# Mutating a minibinder against a 5'-nucleotidase

The target is a 5'-nucleotidase from Eubacteriales, possibly a single domain of it.

Target sequence: MKKLVIFGFDGTLADTAPGILYCFNTTAVAMGYEPVEHSALYGVIGTPLEYGFKTLFNMSDDEIEYAVKNYSKLYSQKGKEMFTVYDGIYDALRELKKSGFKLAIATQKHRMFTTDMLENYDAADVFDAVCATDVGTNLTKSHLLLQACEQTGVSVEESVLVGDGTIEANGAEEIGMDFLAVLYGWGFRTKEETEKYKCSGIVAAPAEIVPRVLAL

Starting binder sequence: GRSETLTFDKDSEEDLEAFLLEVMGAVSEAAEELGMSEKEARKKMRKVGFAILDLADDDDEDVATATVTVTDDDDDDGESYTFTITVRR

Computed backbone of the complex, before any changes:
Amino acid sequence: MKKLVIFGFDGTLADTAPGILYCFNTTAVAMGYEPVEHSALYGVIGTPLEYGFKTLFNMSDDEIEYAVKNYSKLYSQKGKEMFTVYDGIYDALRELKKSGFKLAIATQKHRMFTTDMLENYDAADVFDAVCATDVGTNLTKSHLLLQACEQTGVSVEESVLVGDGTIEANGAEEIGMDFLAVLYGWGFRTKEETEKYKCSGIVAAPAEIVPRVLAL
Amino acid sequence: GRSETLTFDKDSEEDLEAFLLEVMGAVSEAAEELGMSEKEARKKMRKVGFAILDLADDDDEDVATATVTVTDDDDDDGESYTFTITVRR
């Protein structure tokens, strides 16, 4: 019986691709690279920025250091405001809360940006814990999931992660947490893509979140 | 040498990415006319790009201006292109 539902942010609770693309491309163009198309972000959103710059532009480590600093400035100035909420996600969150679940966010997005974005997230008050990366640390998904369990007082066995990508799947498996893969975000797009990972279920749209959680 | 002024208005509908692409196109064209290698041109473009980002980040000024010169470093008498980049609110 589950008592805690933990969510990834990018690609799960919100489509953050517009802001992320703006910051990647503006930074890359300023460094003499060609911009990438929106579709290049599959598999990149929700990963560490260094991985994104290496994957999208094949930057060297020295270049990546500069790129991350400029990306962060652009995101703070404008990128953090450039997101939309997936249809049905607010309803799913409110229904889970009404059903007695504790809710948490576990994201590798920097805490300051997560907090700022939640100020404009209409269902932000439903979350019992918001676990995000802190300054000077590179927290893994599994560490963030354990923090969510600790802060809510719920065991790993009584918890489920809802997320869109391989980082979430691997993080949940590492600590033995059940994982529901969403297909509407920026990581997994098909059921076939999830078959290499331990998934407790598949969610094709936000409206499926509640019945899938209840079926665990 | 030749000169060109490029202006970004922070309060307009202009997109910073689009402005950067315009400037990078002009710098790239100048570098090609001067016979610069692709590596040297990229280095100049990066310097220009970061200058623009720094100017755009400056909230203390209504108008900020930087001048960037593209030239063949090995030719004291060679052609040069001067870009005056203005960012305003």

Nothing here is measured in a lab: every structure and every outcome is a computed prediction.

## Contacts along the binder's two helices

The first variant makes two mutations in the binder, Leu21Met and Arg46Asp, and its affinity in silico falls far below that of the starting design. Leu21, in helix 1, originally rests against the target's Val29 and Pro35. Arg46, in helix 2, lies against target Met31 and forms a salt bridge with target Glu63. The variant cannot be placed reliably on the target. Aspartate might repel Glu63, and methionine might fit less snugly than leucine, but the effects cannot be separated.

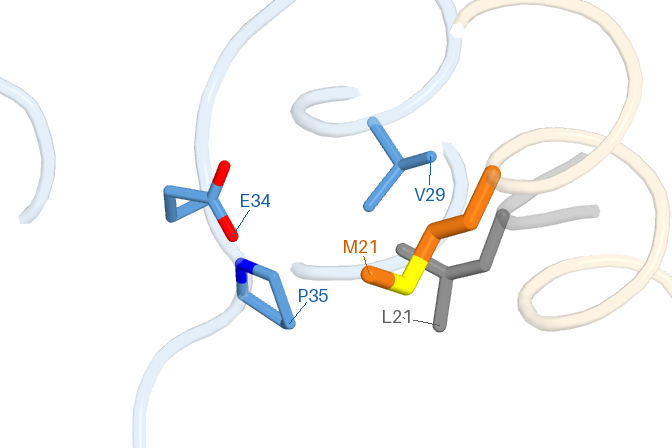
Leu21Met is shown near target Val29, Glu34 and Pro35, with the old side chain gray, the new one orange and target residues blue. Each close-up shows one of several predicted models, with close polar atoms joined by dashes; some don't hold up in repeat predictions, and the text doesn't count them.

For Leu16Val with Glu17Tyr, both in helix 1, predicted binding is essentially unchanged. Leu16 sits against target Thr26, whereas the shorter valine only grazes target Tyr22. The tyrosine keeps glutamate's contacts with target Asn25 and Thr26 and extends to Tyr22 and Val29. Elsewhere, binder Met24 gains contact with Val29 while Leu21 loses Pro35. Gains and losses may cancel, and the starting design remains the current lead.

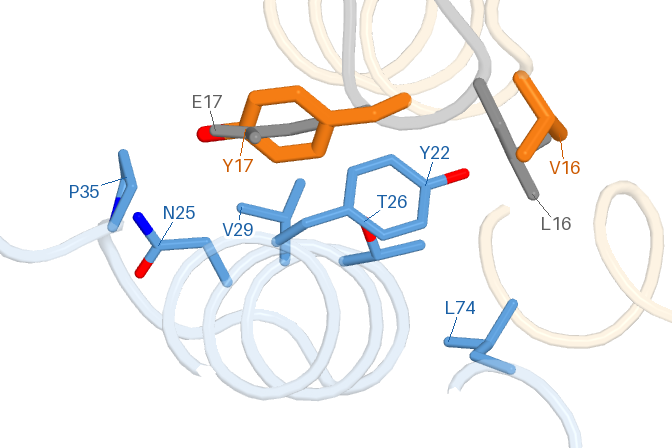
Glu17Tyr and Leu16Val are shown with target Tyr22, Asn25, Thr26, Val29, Pro35 and Leu74.

## The surface around target Val29, Ala30 and Met31

The pair Gly49Tyr and Leu53Glu, in helix 2, is predicted to underperform the current lead by a wide margin. In the lead, Gly49 just brushes target Ala30, and Leu53 lies against target Ala30 and Asn70. No dependable binding pose emerges for the variant. An aromatic ring may not fit where glycine was, and glutamate would put a charge against a methyl group, so either could be responsible.

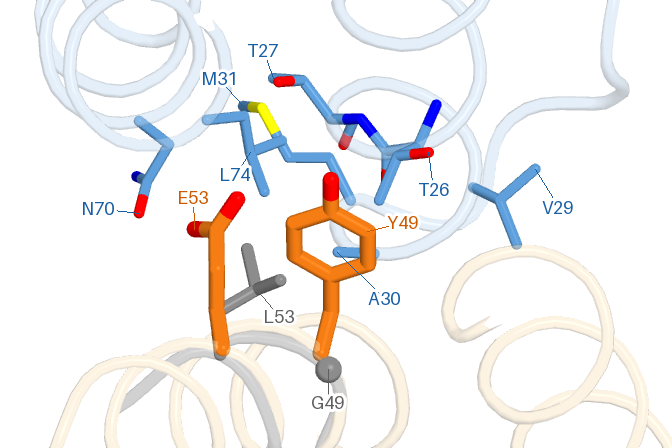
Leu53Glu and Gly49Tyr are laid onto the earlier design's pose, near target Thr26, Val29, Ala30, Met31 and Asn70.

Should Leu21Asp and Arg46Leu be adopted, the target is expected to be held much more weakly. The modelled complex becomes too uncertain to read contacts from. Aspartate is a poor chemical match for the nonpolar target Val29 and Pro35, and leucine cannot replace arginine's salt bridge to target Glu63. The same two positions have again changed together, so we still cannot tell which matters more.

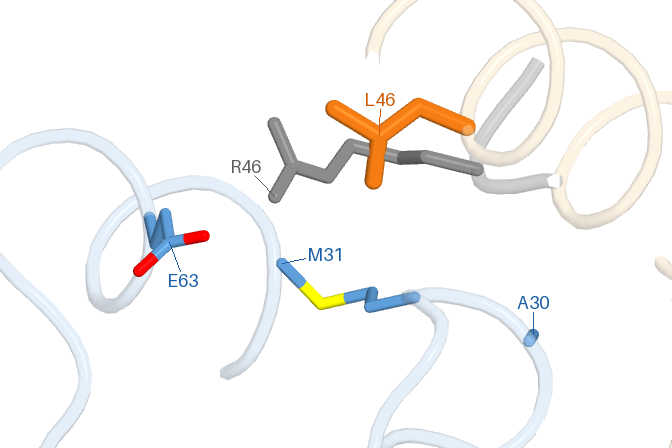
Arg46Leu is shown with target Ala30, Met31 and Glu63.

From what the model says, Glu17His with Gly49Arg likely diminishes binding severely. Histidine replaces the contact with target Asn25 and Thr26, arginine brings a long, charged side chain next to target Ala30, and no convincing pose results. Since position 17 has already accepted a tyrosine ring, suspicion falls on position 49.

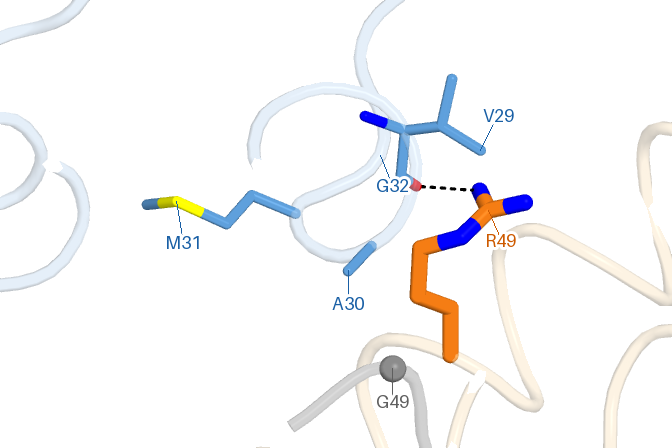
Gly49Arg is shown with target Val29, Ala30, Met31 and Gly32.

In silico, Gly49Met alone sends affinity far below the current lead's. Again there is no trustworthy pose, and this time a single mutation accounts for it. Methionine is flexible and uncharged, so the likeliest problem common to Tyr, Arg and Met is bulk. Glycine's faint contact with target Ala30 probably marks a place where helix 2 comes too close to leave room for a large side chain.

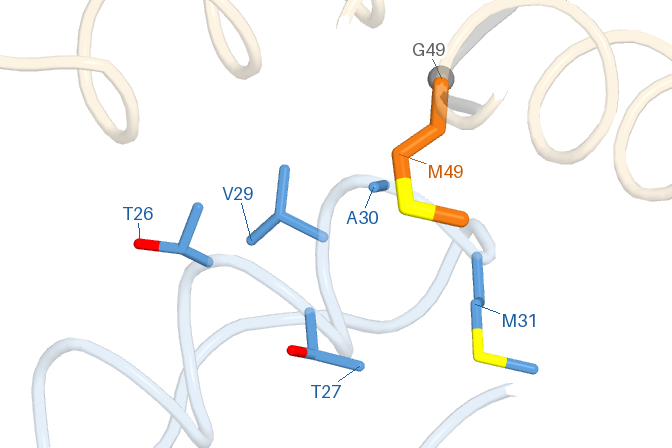
Gly49Met is laid onto the earlier design's pose, with target Thr26, Thr27, Val29, Ala30 and Met31.

## Helix 1 and target residues Asn25 to Glu34

With Glu17Leu, predicted binding is improved. Glutamate lies against target Asn25 and Thr26, while leucine touches Asn25 and reaches Val29. A nonpolar side chain plausibly suits the valine and avoids the cost of partly burying a charge. Tyrosine also reached Val29, but it came with Leu16Val, which may have masked a benefit. The Glu17Leu variant becomes the current lead.

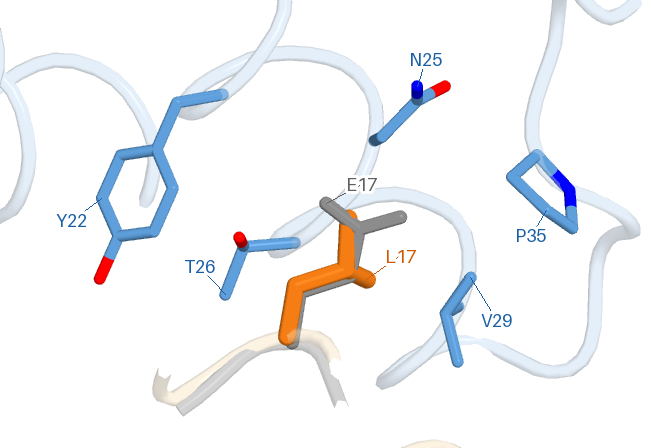
Glu17Leu is shown with target Tyr22, Asn25, Thr26, Val29 and Pro35.

Set against this lead, Glu22Lys with Met24Lys is predicted to outperform it. Binder position 22 makes no lasting contact with the target as either residue. Met24 lies on target Val29 and Ala30; lysine keeps Val29, trades Ala30 for Gly32 and Tyr33 in the adjoining loop, and forms a salt bridge with target Glu34. Lysine suits such an edge because its hydrocarbon stem can cover a nonpolar surface while its tip meets an acid.

In helix 2, binder Arg42 gains contact with target Gly32 and Tyr33, and Met45 with Gly32, while Arg46 loses a hydrogen bond to the target's Met31 backbone. The contacts point toward Met24Lys, although neither mutation is tested alone. Both are carried forward.

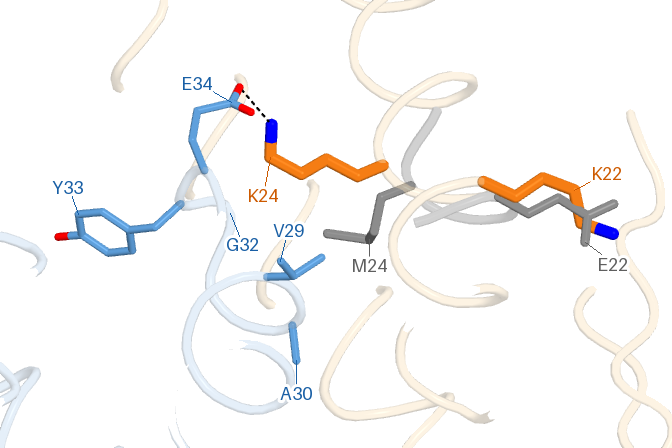
Met24Lys and Glu22Lys are shown with target Val29, Ala30, Gly32, Tyr33 and Glu34.

Should Leu20Arg and Lys24Asp be adopted, the predicted hold on the target becomes far weaker. In the current lead, Leu20 rests on target Ala30 and Lys24 pairs with target Glu34; the variant has no reliable placement. It puts a charge at a nonpolar contact and an acid opposite another acid, and either could be enough.

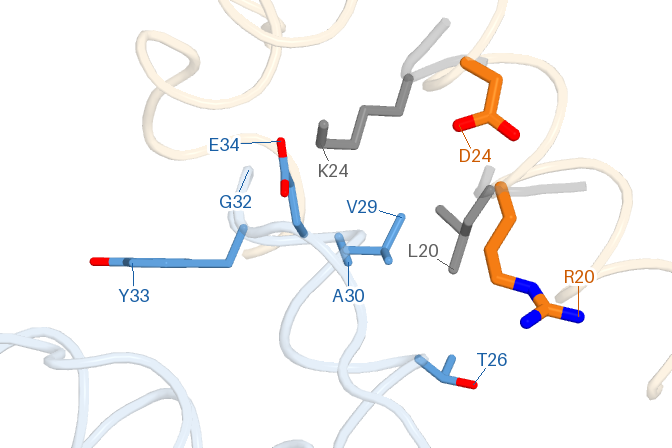
Leu20Arg and Lys24Asp are shown with target Thr26, Val29, Ala30, Gly32, Tyr33 and Glu34.

## The binder's loops and position 20

According to the model, Glu61Ala likely has no effect on binding. Neither glutamate nor alanine at this loop position keeps in contact with the target, which fits the result. The current lead retains Glu61.

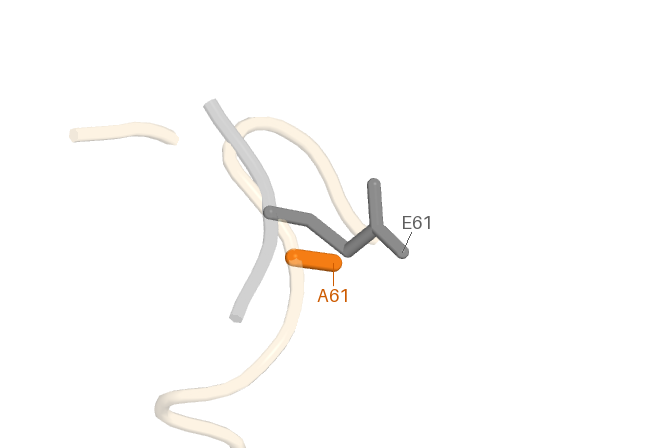
Glu61Ala is shown, with no target residue close enough to be drawn.

Computed affinity for Leu20Arg alone declines sharply relative to the current lead. Binder Lys24 is intact this time, yet a credible pose is still missing. Replacing the leucine on target Ala30 is therefore sufficient, probably because arginine is longer and its charge is costly to bury. Whether Lys24Asp does harm of its own remains open.

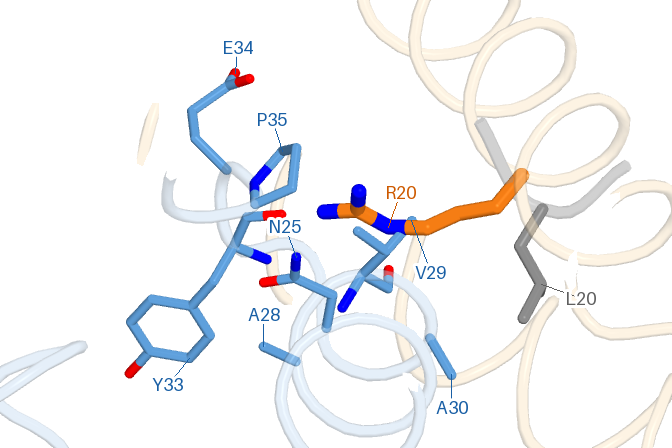
Leu20Arg is laid onto the earlier design's pose, near target Asn25, Val29, Ala30, Glu34 and Pro35.

For Asp15Tyr with Leu20Lys, predicted binding is heavily impaired. Asp15, in a binder loop, only skims target Tyr22 and Lys78 in the lead, and the variant's pose is too uncertain to show what tyrosine does there. Lysine at position 20 likely repeats arginine's problem beside target Ala30, though a contribution from Asp15Tyr cannot be excluded.

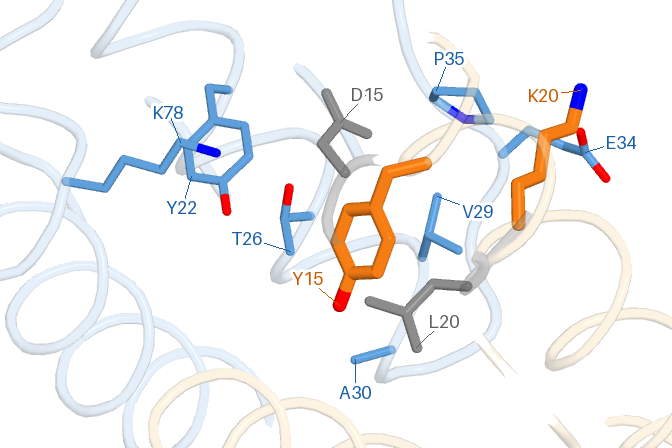
Leu20Lys and Asp15Tyr are shown with target Tyr22, Thr26, Val29, Ala30, Glu34, Pro35 and Lys78.

The pair Ser12Gly and Glu61Ala outperforms the current lead in the prediction. Neither loop position has a persistent target contact before or after, and the only change at the interface is that binder Lys24 loses target Tyr33. The contacts do not explain the gain. Since Glu61Ala alone was neutral, Ser12Gly is the likelier source, perhaps through added backbone freedom. Both mutations are carried forward.

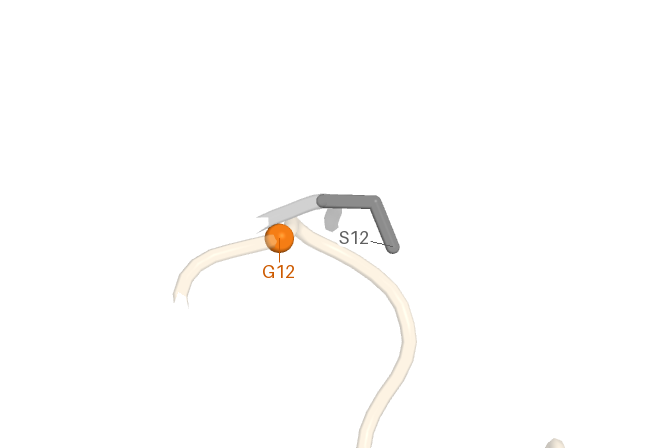
Ser12Gly is shown, with no target residue near enough to be drawn.

## The polar contacts of helix 2

Should Asp57Glu be adopted, the target is expected to be held about equally tightly. Both acids lie against target Lys73 and form a salt bridge with it, but the longer glutamate loses aspartate's hydrogen bond to target Gln77. That bond appears dispensable while the charge pair remains. The current lead keeps Asp57.

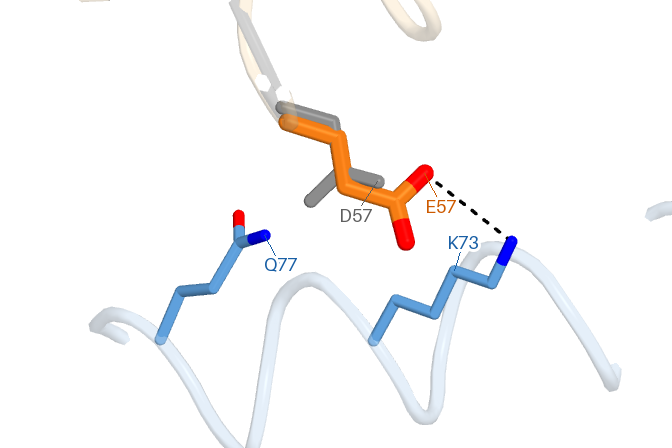
Asp57Glu is shown with target Lys73 and Gln77.

The model suggests that Arg46Ser with Ile52Val likely leaves binding much as it is. Serine still touches target Met31 but gives up the salt bridge to target Glu63, and binder Leu20 loses contact with target Thr26. Position 52 has no stable target contact with either side chain. The salt bridge thus seems optional, which casts suspicion on the Leu21 mutations in the earlier pairs, although Asp or Leu at position 46 could do harm that Ser does not. Neither mutation is kept.

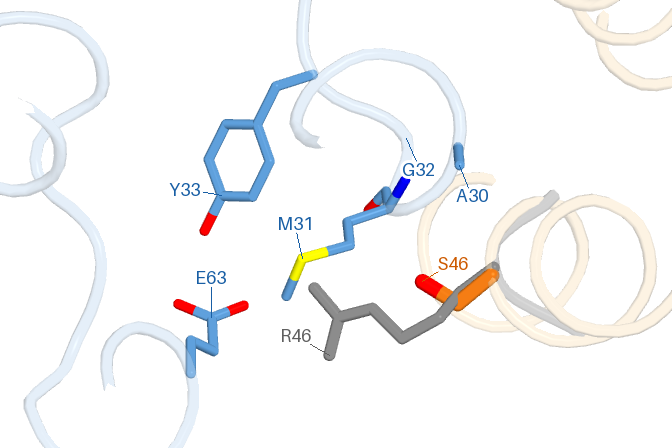
Arg46Ser is shown with target Ala30, Met31, Gly32, Tyr33 and Glu63.

## The whole interface

The best design overall carries Ser12Gly, Glu17Leu, Glu22Lys, Met24Lys and Glu61Ala. It is predicted to bind far better than the starting design, and its interface is modelled with confidence.

Final binder sequence: GRSETLTFDKDGEEDLLAFLLKVKGAVSEAAEELGMSEKEARKKMRKVGFAILDLADDDDADVATATVTVTDDDDDDGESYTFTITVRR

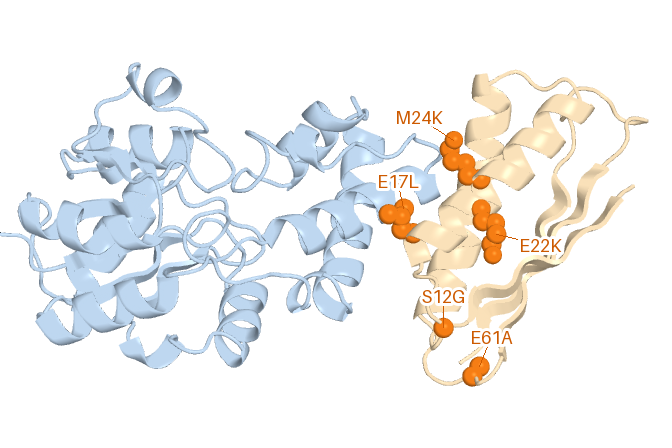
The final complex is shown with the target pale blue, the binder pale orange and the side chains that differ from the start as orange spheres.

The predictions favor a nonpolar binder face over the target's Thr26, Val29 and Ala30, supplied by Leu16, Leu17, Leu20, Leu21 and Leu53, with Phe50 on target Met31. The evidence is most direct for leucine at 17 and 20; positions 16, 21 and 53 change only in pairs, and Phe50 is untested. Binder position 49 appears to need very little bulk, so glycine is the choice to keep.

Around that core, the predictions favor lysine at binder position 24, reaching target Glu34, and retaining an acid at 57, where Asp and Glu both pair with target Lys73. Arg46 looks replaceable by serine. Lys22, Gly12 and Ala61 accompany predicted gains without steadily touching the target. The clearest things to avoid are a large side chain at 49 and a long, positively charged one at 20, with weaker evidence against acids at 21, 24 and 53.